The target is a DUF892 family protein from Bradyrhizobium.

Target sequence: MSRSVELIVEGYVRLNDRDALEGILTHRQDLLRQLVAVTGVDPKQAIAQVSEEITIIEAGLATLVPE

Starting antibody Fv, with each chain numbered sequentially: VH: EVQLLESGPELVRLGASVKVSCKASGYTFTSYQMYWVKQSHGKSLEWIGYINPGNGGTSYNQKFKGKATLTVDKSSSTAFMHLNSLTSEDSAVYYCARQGRIGPSLIPLAYWGQGTSVTVSS VL: DIVMTQAAPSVPVTPGESVSISCRSSKSLLIPNGNNYLYWFLQRPGQSPQLLIYRASNRASGVPDRFSGSGSGTAFTLRISKVEAEDVGVYYCMQDLYYPFTFGGGTKLDVK

Predicted starting complex, target first:
């Protein structure tokens, strides 16, 4: 899971593709917001995984050259 | 630079509808979500929802479902908010605001339009 | 909905003094990666809100370093050192971790 995101981010960083990375980040932020709203079942592991993926994506964005 | 130019003040009758526009410039319109915020009495701020201009996807605050409809016109780089069945409680200033790239993150409400005053007359 | 509470509706201040504005959230805004999904905005008289602080403690571009944010979880503070006349306005906190996004009621900085 997080390894898949690491590889995807690495690929888009190599391409200097900010739009792709920001698209993935937007999706993961929305998913986080959906997960924190879940009631009845505790999605702690999913929240932690998505939080880690956001960190990986943001770290990749931080390495891009200015456009 | 990023610029969001909203349509001018609206005076509308009870029960009517209004459409507020937000023309975007200085960036690729389809790359960032557009948010809408209501400000009543110059103090209370309420998030209405957002629209993804790339695919038209929306998310609404439940309070505004059925009241507000968000759309875009890609060809004019313009976002729209339609308010129906207006009551005095809909009198407010309405802002569009764009998702923004801030440092390594994407932040909602990073750039704001100037606001559109909507006044519902009885 | 997550309630954002700014207990002080107004804070008087003399130019050159420092001031702190508090915000509390009804649920924790801290996620496992250490980020707090808390933001501060300034609305100057007659203007739109302007982002000051994102993710609790980071200044937005162009924001003077006399503005700083701190706190975590459910309690947050905006500090303004050496207040200037241009700092007048209403300061709002906001959270974007839970839908719907919600704002505090605002704290007016009343520069004498």
């Amino acid at each position: 899971m997080s390894r898949s995101v690491e590889l995807i981010v690495e690929g888009y960083v190599r391409l200097n593709d900010r739009d792709a990375l920001e698209g993935i980040l937007t999706h993961r932020q929305d998913l986080l917001r959906q997960l924190v709203a879940v009631t009845g079942v505790d999605p702690k592991q999913a929240i932690a995984q998505v939080s880690e993926e956001i960190t990986i994506i943001e770290a990749g964005l931080a390495t891009l050259v200015p456009e | 630079e990023v610029q969001l130019l909203e349509s001018g003040p609206e005076l509308v009758r009870l029960g009517a509808s209004v459409k507020v526009s937000c023309k975007a410039s200085g960036y690729t319109f389809t790359s960032y979500q557009m948010y809408w915020v209501k400000q009543s009495h110059g103090k209370s701020l309420e998030w209405i929802g957002y629209i993804n201009p790339g695919n038209g996807g929306t998310s609404y605050n439940q309070k505004f479902k059925g009241k507000a409809t968000l759309t875009v016109d890609k060809s004019s780089s313009t976002a729209f908010m339609h308010l129906n069945s207006l009551t005095s409680e809909d009198s407010a200033v309405y802002y569009c605001a764009r998702q923004g790239r801030i440092g390594p993150s994407l932040i909602p409400l990073a750039y704001w339009g100037q606001g559109t005053s909507v006044t519902v007359s009885s | 909905d997550i309630v954002m509470t700014q207990a002080a509706p107004s804070v008087p201040v003399t130019p050159g003094e420092s001031v702190s504005i508090s915000c509390r959230s009804s649920k924790s805004l801290l996620i496992p990666n250490g980020n707090n999904y808390l933001y501060w905005f300034l609305q100057r008289p007659g203007q739109s809100p302007q982002l000051l602080i994102y993710r609790a403690s980071n200044r937005a571009s162009g924001v003077p370093d006399r503005f700083s944010g701190s706190g975590s979880g459910t309690a947050f503070t905006l500090r303004i050192s050496k207040v200037e006349a241009e700092d007048v306005g209403v300061y709002y906190c906001m959270q974007d971790l839970y839908y719907p996004f919600t704002f505090g009621g605002g704290t007016k900085l009343d520069v004498k």

Nothing here has been measured: all structures and effects on binding are computed predictions.

Round 1 is H:Arg101Lys/H:Pro104Asn/L:Phe101Leu (H: and L: mark the antibody's heavy and light chains; unprefixed residues are the target's). In CDR-H3, H:Arg101 forms a salt bridge with Glu22 and lies against the like-charged Arg18, while H:Pro104 rests on Glu58 and Ala62. L:Phe101, in CDR-L3, packs against Arg33. In simulations of the complex, the variant is predicted to bind far less favorably than the running best, here the starting design. No reliable pose emerges, so we cannot tell which swap is responsible.

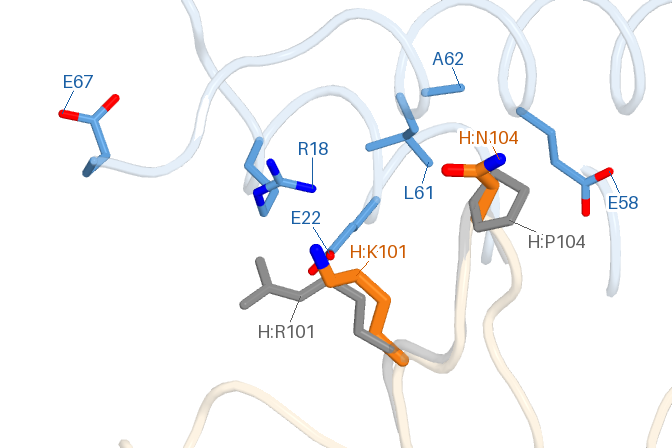
H:Pro104Asn and H:Arg101Lys near Arg18, Glu22, Glu58 and Ala62, with old side chains in gray, new ones in orange and target residues in blue. Dashes in these pictures mark polar contacts in a single prediction; only those that persist from model to model count as bonds in the text.

Round 2 is H:Leu106Ile/L:Tyr37Arg/L:Arg55Tyr. H:Leu106, in CDR-H3, lies against Glu22 and Leu25, and its backbone hydrogen-bonds to Gln29. L:Tyr37 in CDR-L1 contacts Leu32, and L:Arg55 in CDR-L2 pairs with Glu58. If we introduce these swaps, the prediction is looser binding. The isoleucine keeps the leucine's contacts, but L:Arg37 sits near the positive Arg33, and L:Tyr55 trades the salt bridge for a hydrogen bond to Gln29. H:Arg101 gains packing on Glu22, while H:Tyr32 loses that residue and H:Ser105 loses Glu58. The poorer charge matching is a plausible cause, though no swap is isolated.

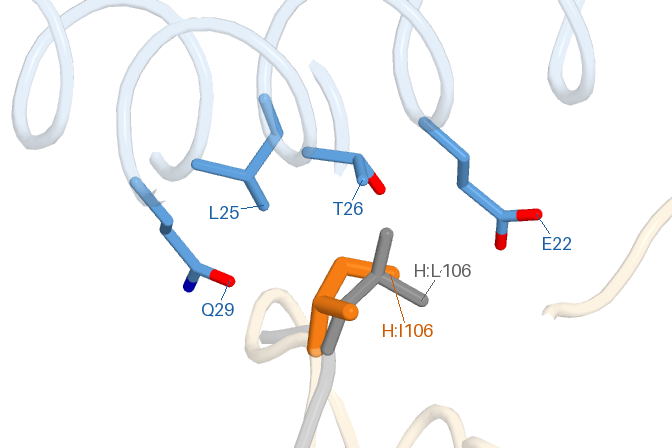
H:Leu106Ile beside Glu22, Leu25, Thr26 and Gln29.

Round 3 is H:Ser31Glu/L:Asp96His/L:Tyr99Phe. H:Ser31, in CDR-H1, only grazes Asp19. In CDR-L3, L:Asp96 holds Arg33 through a salt bridge and a backbone hydrogen bond, and L:Tyr99 leans on Arg33 while hydrogen-bonding to Asp30. Relative to the running best, the predicted interaction is much weaker. The complex is too uncertain to read contacts from, but removing Arg33's charge partner and putting an acid near Asp19 could both hurt.

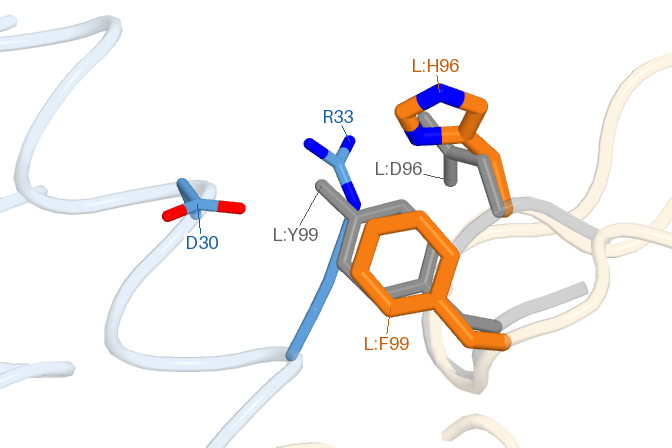
L:Tyr99Phe and L:Asp96His laid onto the earlier design's pose, with Asp30 and Arg33.

Round 4 is H:Leu106Phe, enlarging the residue that touches Glu22, Leu25 and Gln29. The computed binding call is a loss. The ring still meets Glu22, but the Leu25 packing and the backbone bond to Gln29 disappear. H:Tyr32 also lets go of Glu22, and H:Gln99 of Thr26. The aromatic ring probably fits poorly against this helix and displaces its neighbors.

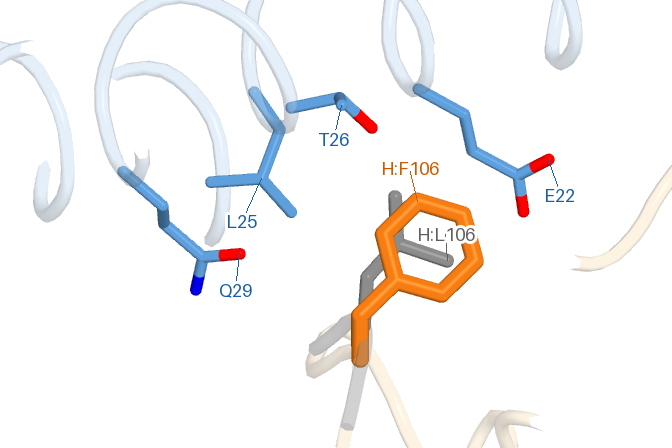
H:Leu106Phe with Glu22, Leu25, Thr26 and Gln29.

Round 5 changes CDR-L3 with L:Leu97His/L:Tyr98Phe/L:Phe101Met. L:Leu97 covers Leu32 and Val36, L:Tyr98 also touches Val36, and L:Phe101 lies against Arg33. Swapped into the running best, these changes are predicted to impair binding severely. The antibody has no dependable placement on the target. A polar histidine may suit the hydrophobic patch badly, but the other swaps could contribute too.

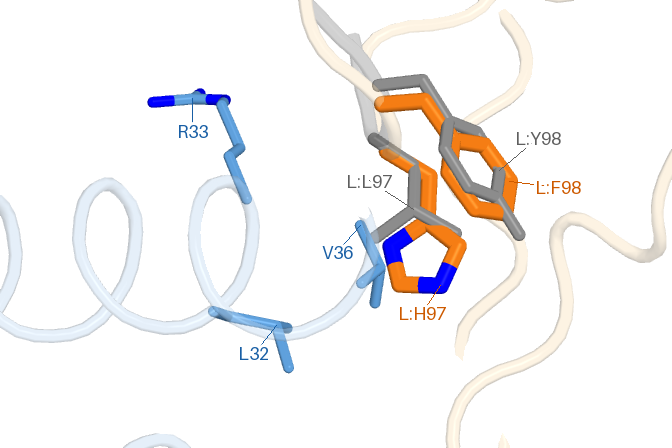
L:Leu97His and L:Tyr98Phe near Leu32, Arg33 and Val36.

Round 6 is H:Ser31Gly/H:Tyr32Phe/H:Pro104Ala. H:Ser31 brushes Asp19, its CDR-H1 neighbor H:Tyr32 packs and hydrogen-bonds with Glu22, and H:Pro104 sits on Glu58 and Ala62. Applied to the running best, the set is roughly binding-neutral in the prediction and is not kept. Neither H:Gly31 nor H:Phe32 holds a steady contact, and the hydrogen bonds from H:Gln99 to Thr26 and H:Ser105 to Glu58 go. H:Ala104 keeps the proline's partners and adds Leu61. Either the lost contacts matter little or the new packing offsets them.

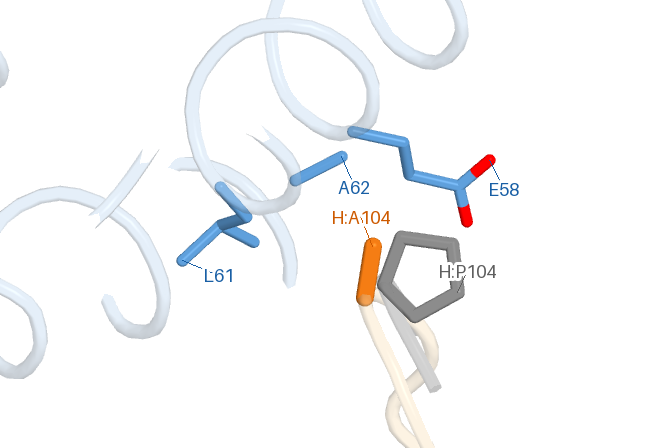
H:Pro104Ala with Glu58, Leu61 and Ala62.

Round 7 is L:Ile31Leu, at a CDR-L1 position that packs against Leu32. In simulations, this variant is predicted to bind less favorably than the running best. The leucine still reaches Leu32, but L:Pro32 comes away from Ile47 and Ser51, and L:Asn33 loses its hydrogen bond to Thr55. Moving the side-chain branch away from the backbone seems to change how the rest of the loop sits.

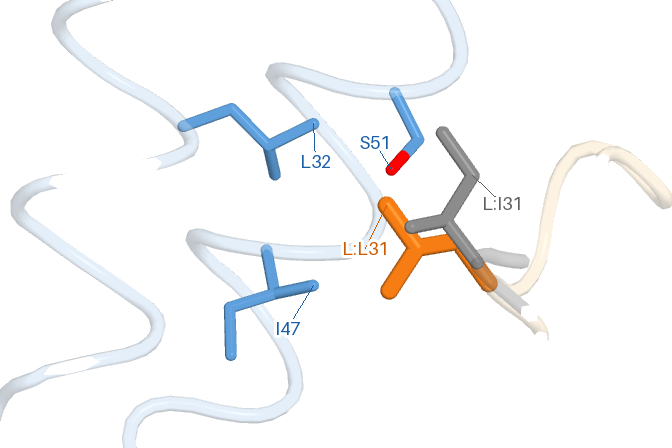
L:Ile31Leu among Leu32, Ile47 and Ser51.

Round 8 is H:Tyr32Trp/H:Ser105Leu/L:Arg55His. H:Tyr32 engages Glu22, while Glu58 receives a hydrogen bond from H:Ser105 in CDR-H3 and a salt bridge from L:Arg55. If we introduce these swaps, we expect much looser binding. No trustworthy pose comes out. Leucine cannot hydrogen-bond through its side chain and histidine is mostly neutral, so Glu58 may be left poorly partnered, though the bulky tryptophan is also a suspect.

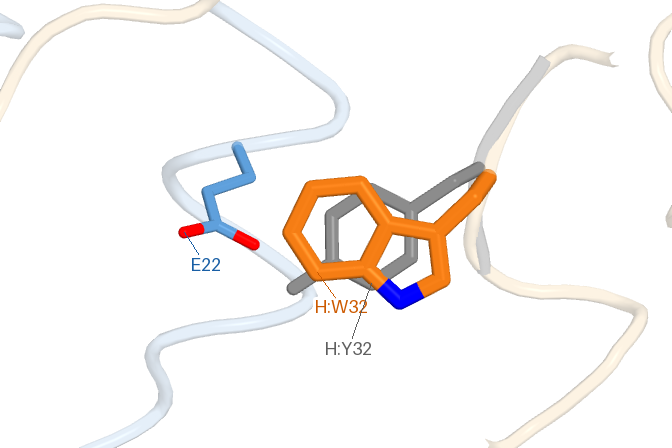
H:Tyr32Trp next to Glu22.

Round 9 is L:Tyr98Asn, replacing the ring that rests on Val36. Relative to the running best, it makes the modelled interaction weaker. The asparagine touches Val36 and Ala37, and L:Lys27 gains a hydrogen bond to the Val36 backbone. However, L:Leu97 no longer packs against Leu32, nor H:Tyr32 against Glu22. The new contacts apparently do not make up for poorer cover of the hydrophobic patch.

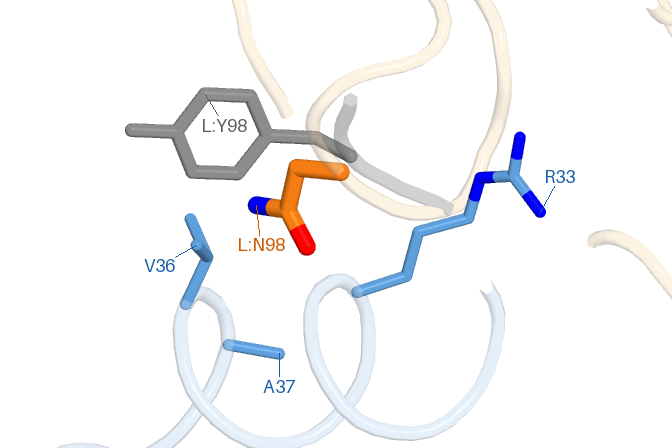
L:Tyr98Asn with Arg33, Val36 and Ala37.

Round 10 is H:Gln33Thr/H:Leu106Tyr/L:Asp96Glu. H:Gln33, in CDR-H1, lightly touches Thr26; H:Leu106 contacts Glu22, Leu25 and Gln29; and L:Asp96 holds Arg33. The predicted binding call is a large loss, with no settled pose to inspect. Tyrosine may repeat the trouble phenylalanine has at H:106, and glutamate's extra length may misplace the charge at L:96, but these effects cannot be separated.

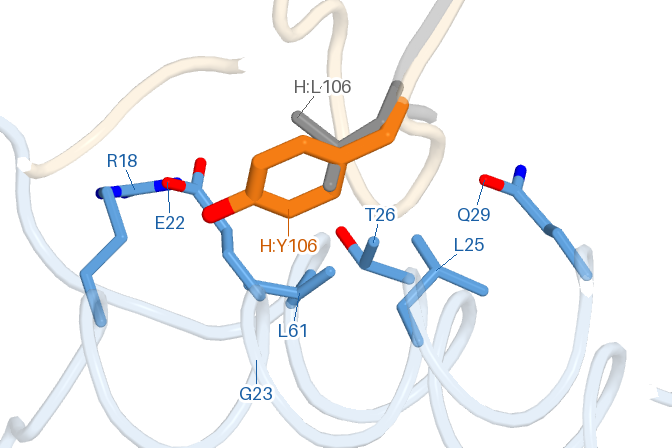
H:Leu106Tyr laid onto the earlier design's pose, with Glu22, Leu25, Thr26 and Gln29 among the residues drawn.

Round 11 is L:Asn33Ser. This CDR-L1 asparagine packs against Ser51 and hydrogen-bonds to both the Ser51 backbone and Thr55. Swapped into the running best, the change impairs predicted binding. The serine only skims those residues, and H:Ser105 loses its bond to Glu58. Serine is polar too, but probably too short to span the helix turn as the amide does.

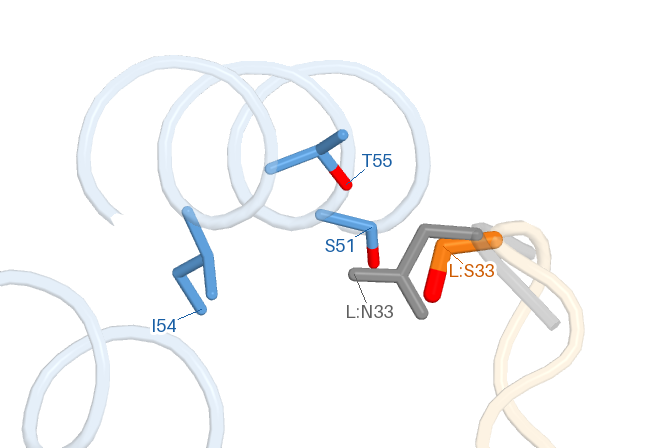
L:Asn33Ser facing Ser51, Ile54 and Thr55.

Round 12 is L:Tyr99Val, at the residue that hydrogen-bonds to Asp30 and leans on Arg33. Applied to the running best, it is computed to be about binding-neutral, and the tyrosine stays. Valine gives up the Asp30 bond but preserves the Arg33 packing. That suggests the hydroxyl adds little, and that its removal alone is unlikely to explain round 3.

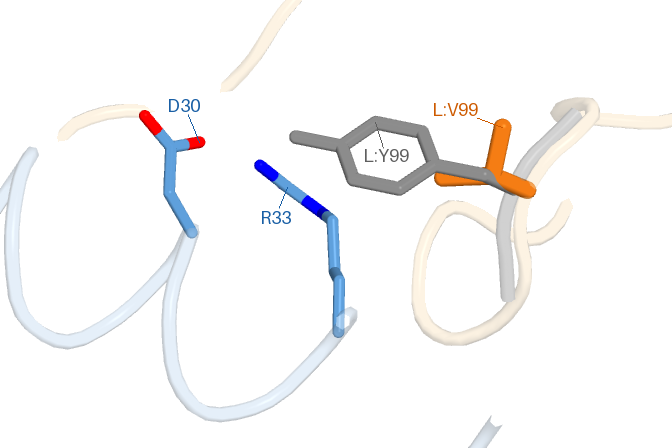
L:Tyr99Val with Asp30 and Arg33.

Round 13 is L:Ile31Arg/L:Arg55Ile/L:Leu97Tyr. L:Ile31 and L:Leu97 both contact Leu32, the latter also Val36, and L:Arg55 pairs with Glu58. In simulations, the variant is computed to bind far less favorably than the running best. Its pose is unresolved, so we can only infer that charge and bulk at the hydrophobic patch, the loss of Glu58's charge partner, or both are poorly tolerated.

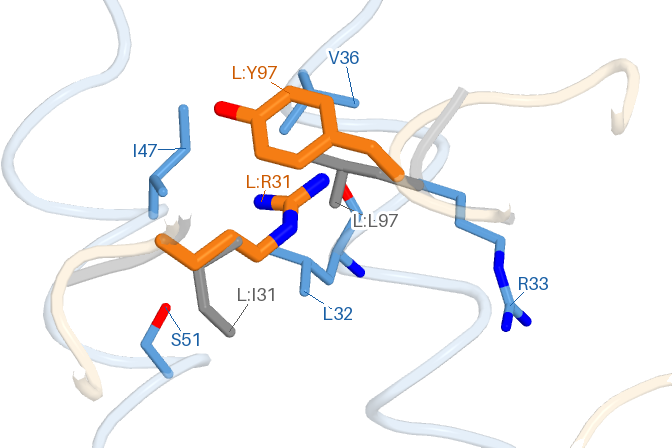
L:Ile31Arg and L:Leu97Tyr laid onto the earlier design's pose, near Leu32, Val36, Ile47 and Ser51.

Round 14 is H:Ser105Arg, replacing the serine that hydrogen-bonds to Glu58. If we introduce it, predicted binding holds about steady, and the swap is not carried forward. The arginine packs against Glu58 and forms a salt bridge, and H:Pro104 picks up Leu61. Meanwhile H:Tyr32 loses Glu22 and H:Gln99 loses Thr26, so the gains and losses may simply cancel.

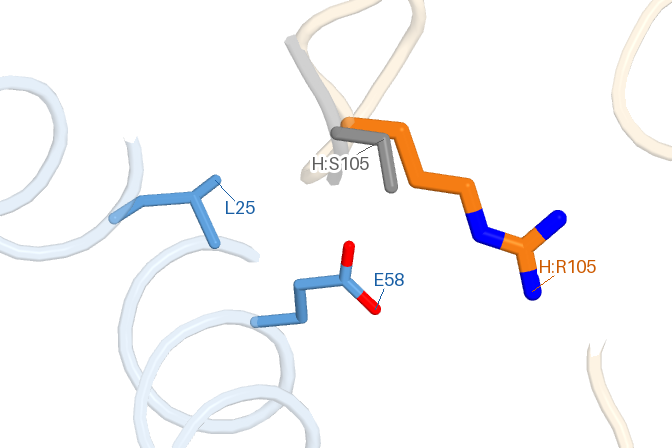
H:Ser105Arg with Leu25 and Glu58.

Round 15 is H:Pro108Ser/L:Ile31Val/L:Asn35Tyr. H:Pro108, in CDR-H3, is in marginal contact with Arg33. In CDR-L1, L:Ile31 packs against Leu32 and L:Asn35 just reaches Glu58. Relative to the running best, these swaps make the predicted interaction stronger, and all are carried forward. L:Tyr35 both packs against Glu58 and hydrogen-bonds to it. H:Ser108 remains peripheral, L:Val31 only brushes Leu32 and Ser51, and L:Pro32 loses its Ser51 packing. The tyrosine's longer reach is the most visible explanation, but without a single-swap variant it cannot take the credit.

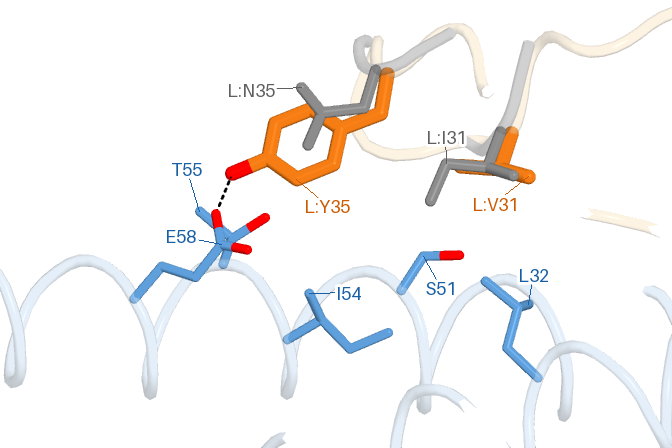
L:Asn35Tyr and L:Ile31Val with Leu32, Ser51, Thr55 and Glu58.

Round 16 is H:Gln33Arg, at a glutamine that packs against Thr26 in the new running best. The computed binding call is a gain, and the swap is kept. H:Arg33 forms a salt bridge with Asp30, although it also comes close to the target's own Arg33. In the light chain, L:Val31 settles onto Leu32 and Ser51, and the L:Asn33 backbone gains a hydrogen bond to Ser51. The new charge pair and the snugger CDR-L1 probably outweigh the repulsion.

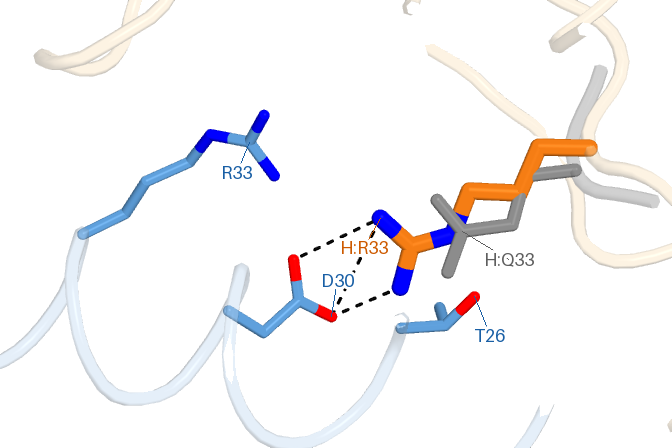
H:Gln33Arg with the target's Thr26, Asp30 and Arg33.

The overall best design carries H:Gln33Arg/H:Pro108Ser/L:Ile31Val/L:Asn35Tyr. It is predicted to bind far better than the start, with a confidently modelled interface.

Its sequence: VH: EVQLLESGPELVRLGASVKVSCKASGYTFTSYRMYWVKQSHGKSLEWIGYINPGNGGTSYNQKFKGKATLTVDKSSSTAFMHLNSLTSEDSAVYYCARQGRIGPSLISLAYWGQGTSVTVSS VL: DIVMTQAAPSVPVTPGESVSISCRSSKSLLVPNGYNYLYWFLQRPGQSPQLLIYRASNRASGVPDRFSGSGSGTAFTLRISKVEAEDVGVYYCMQDLYYPFTFGGGTKLDVK

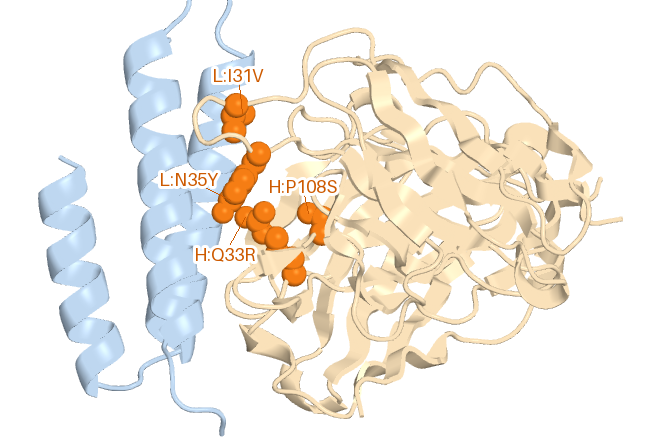
The whole final complex, with the target in pale blue, the antibody in pale orange and the side chains that differ from the start as orange spheres.

On this largely helical surface, the predictions favor matching each charged patch with a well-placed partner. The clearest case is arginine at H:33 for Asp30. The best design also pairs H:Arg101 with Glu22 and Glu67, surrounds Glu58 with L:Arg55, L:Tyr35 and H:Ser105, and holds the target's Arg33 with L:Asp96 and L:Phe101. Every variant that replaces H:Arg101, L:Arg55, L:Asp96 or L:Phe101 is predicted to fare worse, though always alongside other swaps. An extra salt bridge is not automatically a gain, as H:Ser105Arg shows.

Elsewhere, the predictions favor close fit: leucine at H:106 against Leu25, L:Leu97 and L:Tyr98 over Leu32 and Val36, a beta-branched hydrophobic residue at L:31, and asparagine at L:33 to link Ser51 and Thr55. L:99 is more forgiving, with valine serving about as well as tyrosine. They argue against an aromatic ring at H:106, leucine at L:31, a shorter side chain at L:33, a small polar residue at L:98, and combinations that strip Glu58 or the target's Arg33 of its opposite charge.